# Mutating an antibody Fv against a Nocardia ANTAR domain-containing protein

Target sequence: MTIYANSRSMTSSVTVEWAWRAARSEPAWRLSWLPHHLTREQARAGMELAELLGRTDSVADNQEQARADALAGALGLTVQAALSVLHQRMYDRHPRD

Starting Fv sequences: VH: EVQLVESGGGLVQPGGSLRLSCAASGFTFSRYYMSWVRQAPGKGLEWVSVIAKLNITFYADSVKGRFTISRHNSKNTLYLQMNSLRAEDTAVYYCARDTFGLDVWGQGTTVTVSS VL: DIVMTQSPSFLSASVGDRVTITCRASQGINSKRLAWYQQKPGKAPKLLIYAADRLESGVPSRFSGSGSGTEFTLTISSLQPEDFATYYCQQFQNFESITFGQGTKLEIK

The predicted pose of the binder on its target:
Amino acid sequence: MTIYANSRSMTSSVTVEWAWRAARSEPAWRLSWLPHHLTREQARAGMELAELLGRTDSVADNQEQARADALAGALGLTVQAALSVLHQRMYDRHPRD
Amino acid sequence: EVQLVESGGGLVQPGGSLRLSCAASGFTFSRYYMSWVRQAPGKGLEWVSVIAKLNITFYADSVKGRFTISRHNSKNTLYLQMNSLRAEDTAVYYCARDTFGLDVWGQGTTVTVSS
Amino acid sequence: DIVMTQSPSFLSASVGDRVTITCRASQGINSKRLAWYQQKPGKAPKLLIYAADRLESGVPSRFSGSGSGTEFTLTISSLQPEDFATYYCQQFQNFESITFGQGTKLEIK
């Protein structure tokens, strides 16, 4: 389990991105890397996508590519648009081999 | 040692096609973003394309729709398929490893588009 | 696209001189997304500085970088014979706009 969620927030053990409930009626959620109000399901998808695109040691395969496409689609984004935004929020080089 | 070696350059007529290859060694290829950068004779550097995590790709506007970046991780090889070539595509093409900066470069392969 | 404009385009200097090259972005960029490269004739470029001010491994300490927002500088504190080259800045604020400056050719006076 890498995403920790309750009725008010979502946090992650692997990404700095987070989500919070900002309003009383849907779309009620905000996500740290997108400007719009989102449904809870969209905020969760955004958290999962941030984890997937932020992992430094993952090897792309067809299942991970399809999952990234589906998560981005739930947010109304292409994976290119999502990665462009998330990459701008990354601040440190990863260790080189 | 970390190395990148480009190949596949040559002389081609306008409207033709060419596929460039970049052989990588000395690092875990699949973990890195990879870019193509070109340099026309006597001119500066121009970014062409990057292939990022999950084979997500981005292109400069000048090549979008004509060029396709791809990779084969088990062969440690990066590719650039260049279609509908124009005279302005004439350049030395470099492949480069991207680690928040292009920290390893090949020596380049020359593409000449001329009648 | 974010346009990177270098100044000067040409610079003539003597061994031992202090040299400053400026790169200006058409809009504000994150300094961690700014790099400097050196290129000698007939050779591939070489990474000098990443994250605007961090020296790449193996690069002499006479090279330094600074700046933020729209203005960045590369400084060579005491020019050596091997430093005569062309220098490029690069921004990669996002993957849909990755651009280099037009280059600064540093020549021997």
């Amino acid at each position: 389990m890498t995403i920790y969620a309750n009725s008010r927030s979502m946090t992650s053990s692997v990404t700095v991105e987070w989500a919070w409930r900002a309003a009383r009626s849907e779309p009620a959620w905000r996500l740290s890397w997108l400007p719009h109000h989102l449904t809870r399901e969209q905020a969760r998808a955004g958290m999962e996508l941030a984890e997937l695109l932020g992992r430094t040691d993952s090897v792309a395969d067809n299942q991970e590519q399809a999952r990234a496409d589906a998560l981005a689609g739930a947010l109304g984004l292409t994976v290119q648009a999502a990665l462009s935004v998330l990459h701008q929020r990354m601040y440190d080089r990863h260790p080189r081999d | 040692e970390v190395q990148l070696v480009e190949s596949g350059g040559g002389l081609v007529q306008p409207g033709g096609s060419l596929r460039l290859s970049c052989a990588a060694s000395g690092f875990t290829f699949s973990r890195y973003y990879m870019s193509w950068v070109r340099q026309a004779p006597g001119k500066g550097l121009e970014w062409v394309s990057v292939i990022a995590k999950l084979n997500i790709t981005f292109y400069a506007d000048s090549v979008k729709g004509r060029f396709t970046i791809s990779r084969h991780n088990s062969k440690n090889t990066l590719y650039l398929q260049m279609n509908s070539l124009r005279a302005e595509d004439t350049a030395v093409y470099y492949c480069a490893r991207d680690t928040f900066g292009l920290d390893v470069w090949g020596q380049g392969t020359t593409v000449t588009v001329s009648s | 696209d974010i346009v990177m404009t270098q100044s000067p385009s040409f610079l003539s200097a003597s061994v031992g001189d202090r040299v400053t090259i400026t790169c200006r972005a058409s809009q504000g960029i994150n300094s961690k997304r700014l790099a400097w490269y050196q290129q000698k004739p007939g050779k591939a470029p070489k990474l000098l500085i990443y994250a605007a001010d961090r020296l790449e491994s193996g690069v002499p300490s006479r090279f330094s970088g600074s700046g933020s927002g729209t203005e960045f500088t590369l400084t060579i504190s005491s020019l050596q014979p091997e430093d005569f080259a062309t220098y490029y800045c690069q921004q990669f604020q996002n993957f849909e706009s990755i651009t280099f400056g037009q280059g600064t050719k540093l020549e021997i006076k």

The target was an ANTAR domain-containing protein from Nocardia, possibly a single domain of it. Residues are numbered sequentially along each chain, not by an antibody convention. All structures and binding effects described here were predicted by computation, and none was measured in a laboratory.

The site centered on a target helix bearing V79, Q80, L83, S84, H87 and Q88. It also took in the target's L52 and L53, the loop after them, and the tail from M90 to D97. In the starting model, heavy-chain CDR-H2 lay against the early part of this helix and the loop, light-chain CDR-L1 and CDR-L3 met the later part, and both chains reached the tail. Each candidate was compared with its parent sequence, meaning the best design up to that point.

## Heavy-chain A52Y

Heavy-chain A52Y was strongly disfavored by the calculation. The alanine, in CDR-H2, had only grazed target L83, and the mutant could not be placed reliably on the target. A light contact need not mean spare room, and the much larger tyrosine may have crowded its neighbors. The starting design remained the parent sequence.

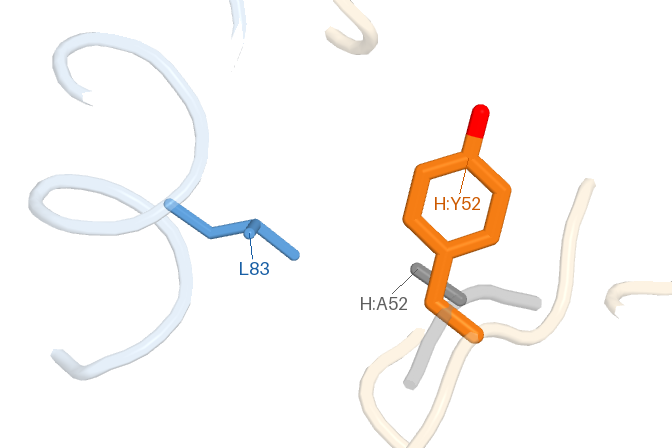
Heavy-chain A52Y is shown beside target L83, with the old side chain in gray, the new one in orange and the target in blue. Here and below, any dashes link polar atoms that lie close in one sampled model; the text goes by what most predictions agree on, which may be fewer bonds.

## Light-chain F95V

With light-chain F95V, the modelled interaction got weaker. This CDR-L3 phenylalanine had rested against target L83 and H87, one helical turn apart. No dependable binding geometry emerged for the mutant, but valine, though still hydrophobic, may have been too short to cover that surface. The mutation was dropped.

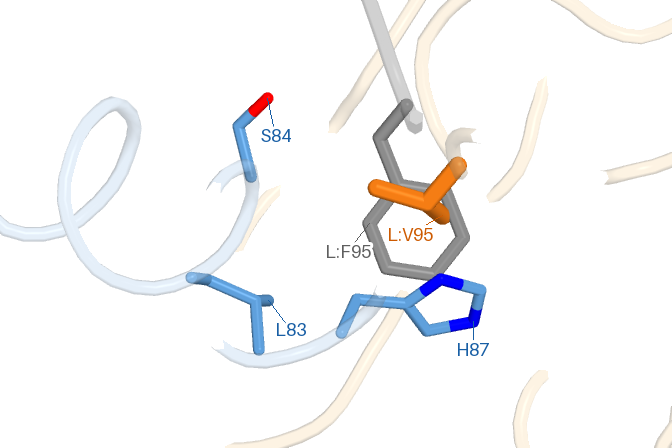
Light-chain F95V is shown with target L83, S84 and H87.

## Light-chain F95E

Light-chain F95E was computed to be highly unfavorable and was also discarded. Its contacts could not be established. Glutamate would replace the ring beside target L83 and H87 with a charge that is costly to remove from water, a plausible reason why it fared worse than valine.

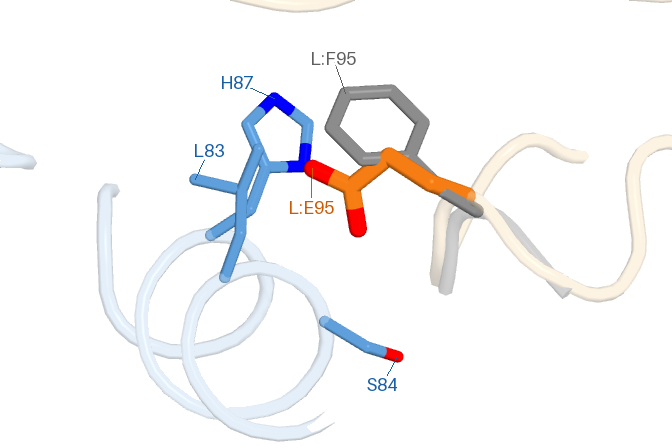
Light-chain F95E is overlaid on the parent's pose, near target L83, S84 and H87.

## Light-chain K32L

The calculation disfavored light-chain K32L. In CDR-L1, the lysine had lain against target Y91, as its long, flexible chain can do while its charged tip stays in water. Shorter, branched leucine may have matched the ring less well, although the mutant's placement was too uncertain to tell. Lysine was retained.

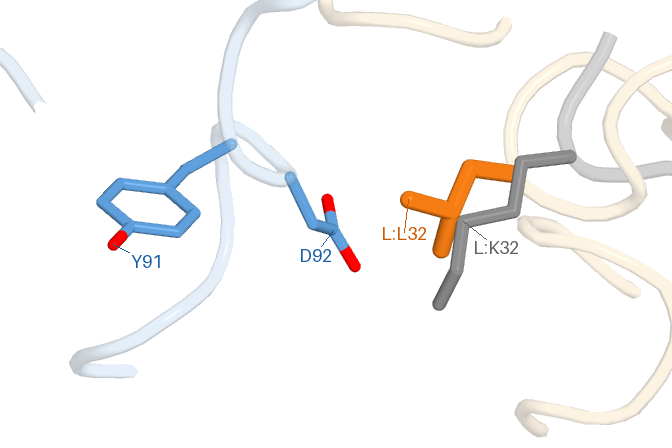
Light-chain K32L appears beside target Y91 and D92.

## Heavy-chain F58M and light-chain N30D

Combining heavy-chain F58M with light-chain N30D made the modelled interaction much weaker. The CDR-H2 phenylalanine had covered target Q80 and L83, while the CDR-L1 asparagine had touched target Y91. Losing a rigid ring or adding a negative charge could each have been costly, but neither was tested alone, and the complex was not reliably modelled. Neither was kept.

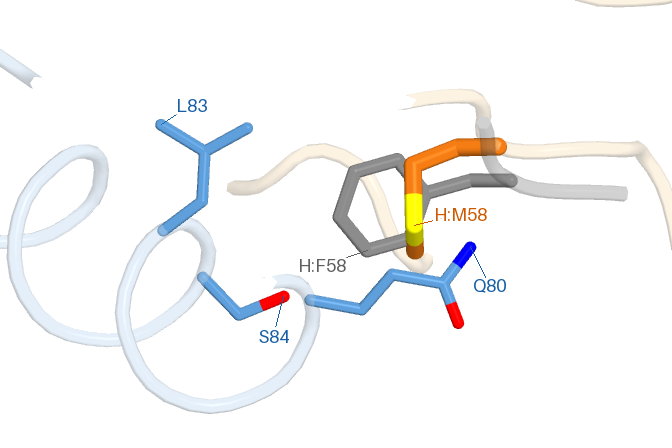
Heavy-chain F58M is shown with target Q80, L83 and S84.

## Heavy-chain K53E and L54F

The CDR-H2 pair, heavy-chain K53E and L54F, was strongly disfavored by the calculation. The lysine had contacted target L53 and hydrogen-bonded to the backbone of target R55, and the leucine had nestled against target L52 and A60. Glutamate cannot donate that hydrogen bond, and phenylalanine needs more room. With no trustworthy structure for the pair, either explanation remained possible. The parent sequence was unchanged.

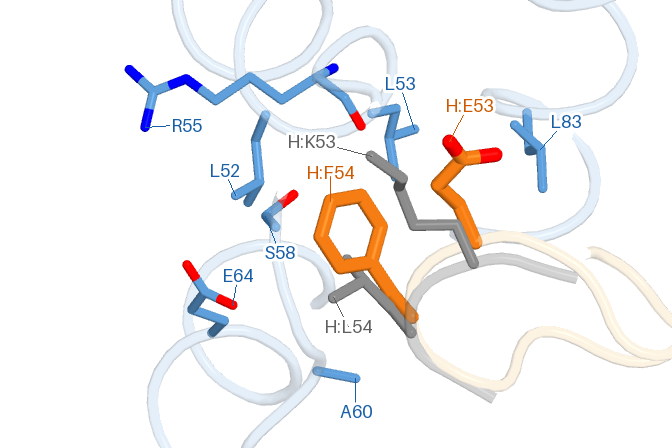
Heavy-chain K53E and L54F are overlaid on the parent's pose, among target residues including L52, L53, R55 and A60.

## Heavy-chain R31M and L54I

Heavy-chain R31M with L54I was computed to be very unfavorable and was set aside. The CDR-H1 arginine had only brushed target T56, whereas the leucine had fitted against target L52 and A60. Isoleucine branches closer to the backbone and might have disturbed that fit. However, the candidate had no well-defined pose, and loss of the arginine could also have mattered.

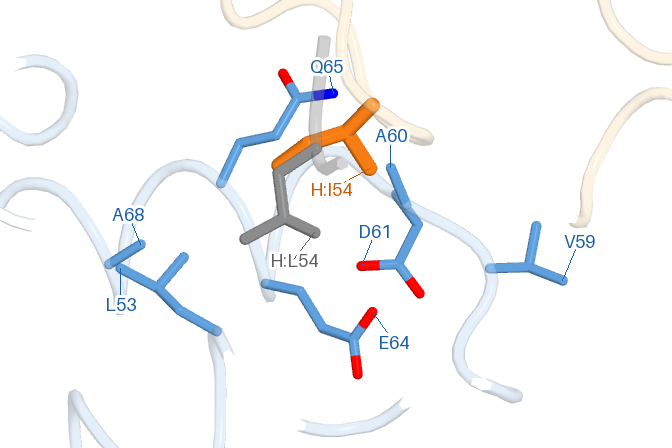
Heavy-chain L54I is overlaid on the parent's pose, near target residues including V59, A60, E64 and Q65.

## Heavy-chain S30L and light-chain F95I

With heavy-chain S30L and light-chain F95I, the modelled interaction became much stronger. In CDR-H1, serine had scarcely reached target V59, but leucine packed against it, pairing two hydrophobic side chains. In CDR-L3, isoleucine kept the contact with target H87 and exchanged target L83 for S84. Elsewhere, the backbone of heavy-chain T57 gained a hydrogen bond to target Q80, while heavy-chain F100 lost contact with target R93.

The leucine may have supplied the gain, and isoleucine, one carbon larger than valine, may have filled its site adequately, but their contributions were not separated. Both mutations entered the parent sequence.

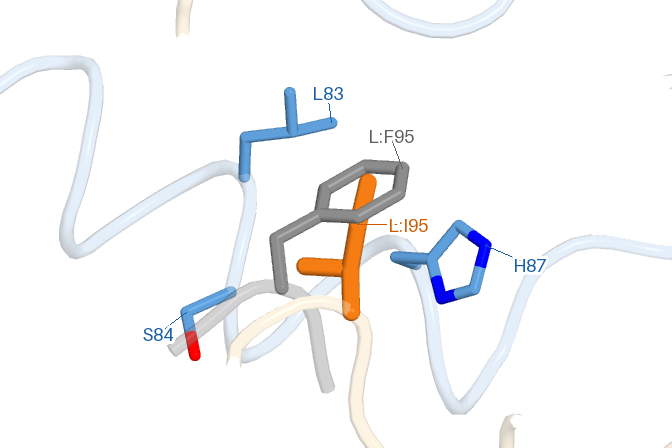
Light-chain F95I is shown with target L83, S84 and H87.

## Light-chain Y50W

Light-chain Y50W left the modelled interaction essentially unchanged. This framework tyrosine had no persistent target contact in the new parent sequence. Tryptophan reached target R93, but heavy-chain D103 lost its packing against target R96, so the changes may have offset each other. Tyrosine stayed.

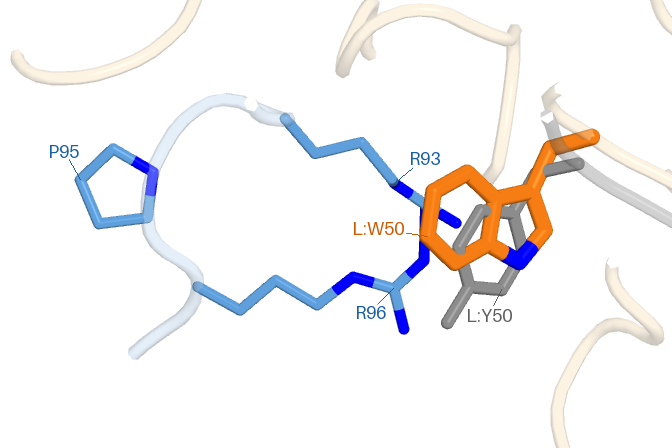
Light-chain Y50W appears with target R93, P95 and R96.

## Light-chain N94D

Light-chain N94D was computed to be unfavorable. The CDR-L3 asparagine had packed against target Q88 and hydrogen-bonded to it, whereas aspartate only skimmed target S84, H87 and Q88. Light-chain R33 also lost packing and a hydrogen bond with target H87. Aspartate resembles asparagine in shape but lacks its side-chain hydrogen-bond donor, suggesting that a donor was useful here. The mutation was not adopted.

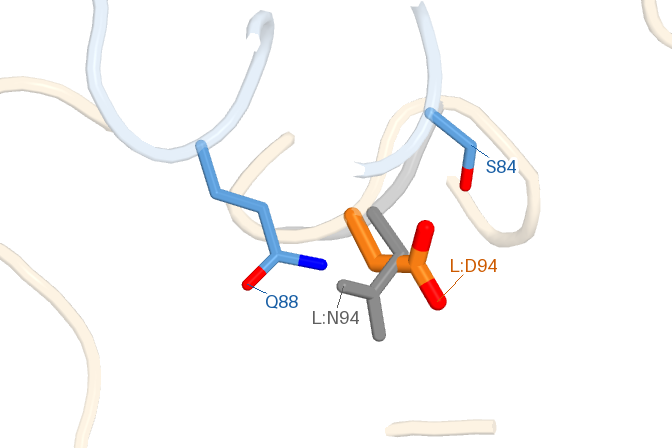
Light-chain N94D is shown beside target S84 and Q88.

## Light-chain R33T and E56W

The modelled interaction weakened with light-chain R33T and E56W. The CDR-L1 arginine had hydrogen-bonded to the target's H87 side chain and its H87 and M90 backbone; threonine made only a glancing contact with target Y91. The CDR-L2 glutamate had formed a salt bridge with target R96; tryptophan found no lasting partner. The Fv shifted and made new contacts, including light-chain F92 with target Y91, but these apparently did not repay the lost polar interactions. Neither mutation could be singled out, and both were dropped.

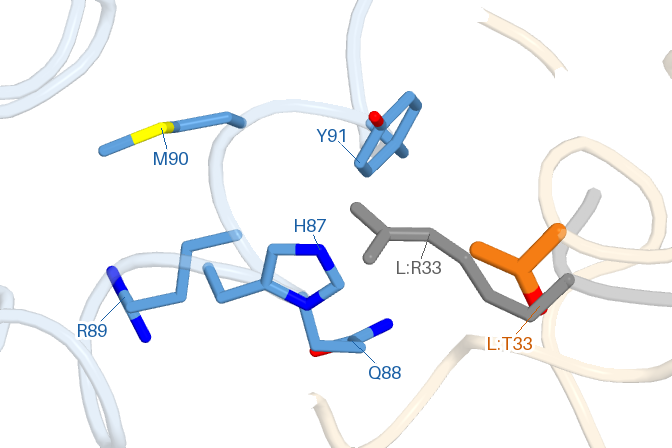
Light-chain R33T is shown with the target segment from H87 to Y91.

## Heavy-chain I56R and light-chain Y50G

The calculation strongly disfavored heavy-chain I56R with light-chain Y50G. The CDR-H2 isoleucine had sat against target V79, Q80 and L83. Arginine lost the Q80 contact but formed a salt bridge with target D69. Neither tyrosine nor glycine at light-chain position 50 touched the target consistently. A charge beside a hydrophobic patch, or a framework loosened by glycine, may have outweighed the new salt bridge. The parent sequence stood.

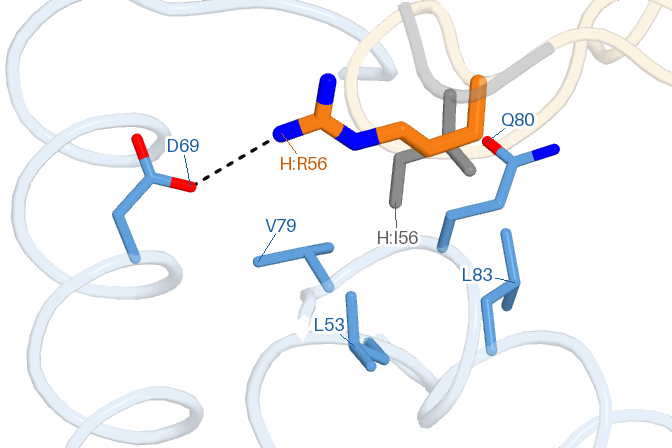
Heavy-chain I56R appears with target L53, D69, V79, Q80 and L83.

## Heavy-chain Y33T

Heavy-chain Y33T was disfavored by the calculation and was not kept. The CDR-H1 tyrosine had lightly touched target L83 and H87, and threonine made no stable contact. Elsewhere, contacts were both gained and lost. These changes did not clearly explain the result, though the ring may have supported neighboring loops.

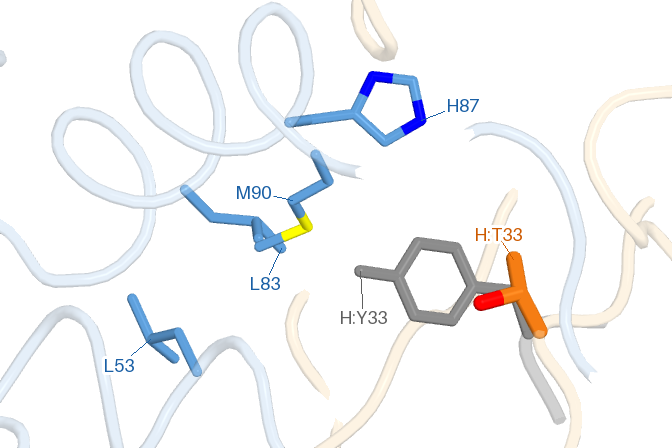
Heavy-chain Y33T is shown with target L53, L83, H87 and M90.

## Light-chain N94R

Light-chain N94R was favored by the calculation. Arginine preserved the asparagine's packing and hydrogen bond with target Q88 and added a hydrogen bond to target S84, while several packing contacts rearranged elsewhere. A longer donor could plausibly span this helical turn, an interpretation consistent with the aspartate result. The mutation joined the parent sequence.

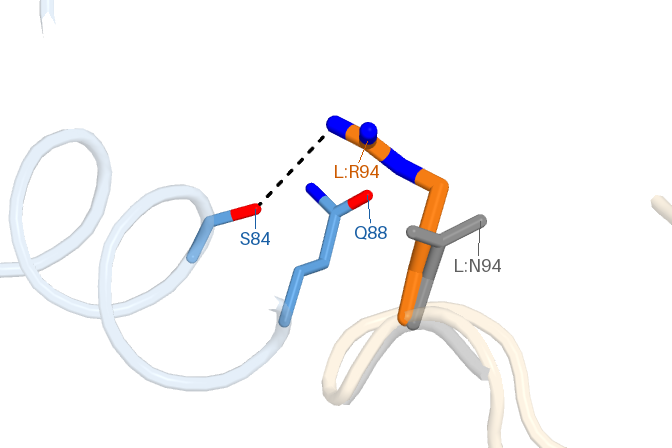
Light-chain N94R is shown beside target S84 and Q88.

## Heavy-chain K53I

Heavy-chain K53I was computed to be favorable and was carried forward. In the parent sequence, this CDR-H2 lysine had touched target T56 and hydrogen-bonded to the backbone of target R55. Isoleucine gave up that bond and settled among target L53, R55, V59 and L83, suggesting that nonpolar packing was worth more here. Heavy-chain R31 and T99 also gained hydrogen bonds to target H94 and R96, respectively.

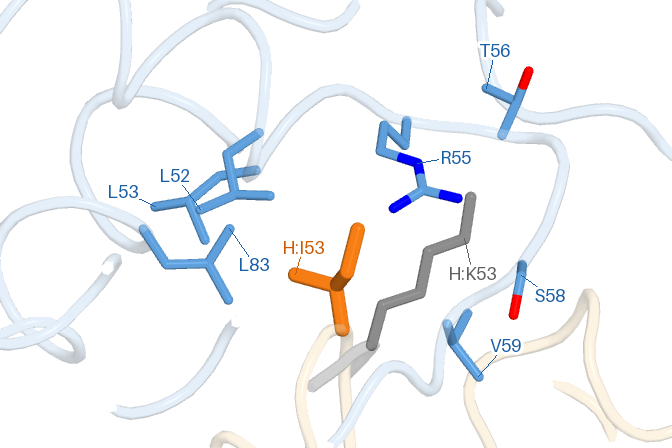
Heavy-chain K53I appears among target residues including L53, R55, T56, V59 and L83.

## The resulting design

Best design overall: VH: EVQLVESGGGLVQPGGSLRLSCAASGFTFLRYYMSWVRQAPGKGLEWVSVIAILNITFYADSVKGRFTISRHNSKNTLYLQMNSLRAEDTAVYYCARDTFGLDVWGQGTTVTVSS VL: DIVMTQSPSFLSASVGDRVTITCRASQGINSKRLAWYQQKPGKAPKLLIYAADRLESGVPSRFSGSGSGTEFTLTISSLQPEDFATYYCQQFQRIESITFGQGTKLEIK

This Fv carried heavy-chain S30L and K53I with light-chain N94R and F95I. Its modelled interaction was much stronger than that of the starting design, and its interface was predicted with confidence. Some contacts differed from those seen when the mutations were introduced. Heavy-chain L30 now met target V59 through a backbone hydrogen bond, and light-chain R94 retained only its packing against target Q88.

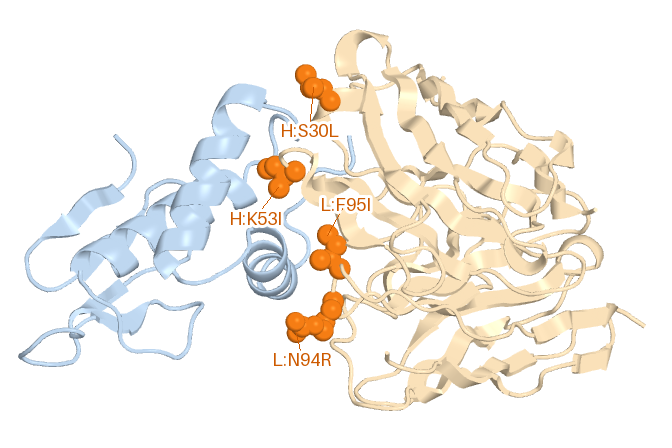
The whole final complex is shown with the target in pale blue, the Fv in pale orange and the mutated side chains as orange spheres.

## What this target wants from a binder

The predictions favored a hydrophobic CDR-H2, with heavy-chain I53, L54, I56 and F58 covering the target surface around L52, L53, V59, V79 and L83. Among these positions, only 53 was tested alone. Heavy-chain L30 and light-chain I95 were favored as a pair.

Farther along the helix and into the tail, the preferred chemistry was mixed. Long hydrogen-bond donors at light-chain R33 and R94 lay against target H87 and Q88. Heavy-chain F100 supplied an aromatic ring against target H87 and M90 to D92, light-chain K32 lay on target Y91, and polar heavy-chain T99 and acidic D103 held target R96.

The calculations argued against tyrosine at heavy-chain position 52, threonine at heavy-chain 33, leucine at light-chain 32, valine at light-chain 95, and acidic residues at light-chain 94 or 95. Replacements of heavy-chain L54, I56 or F58, or of light-chain R33, were tried only alongside other mutations, so the predicted case for preserving each is more tentative.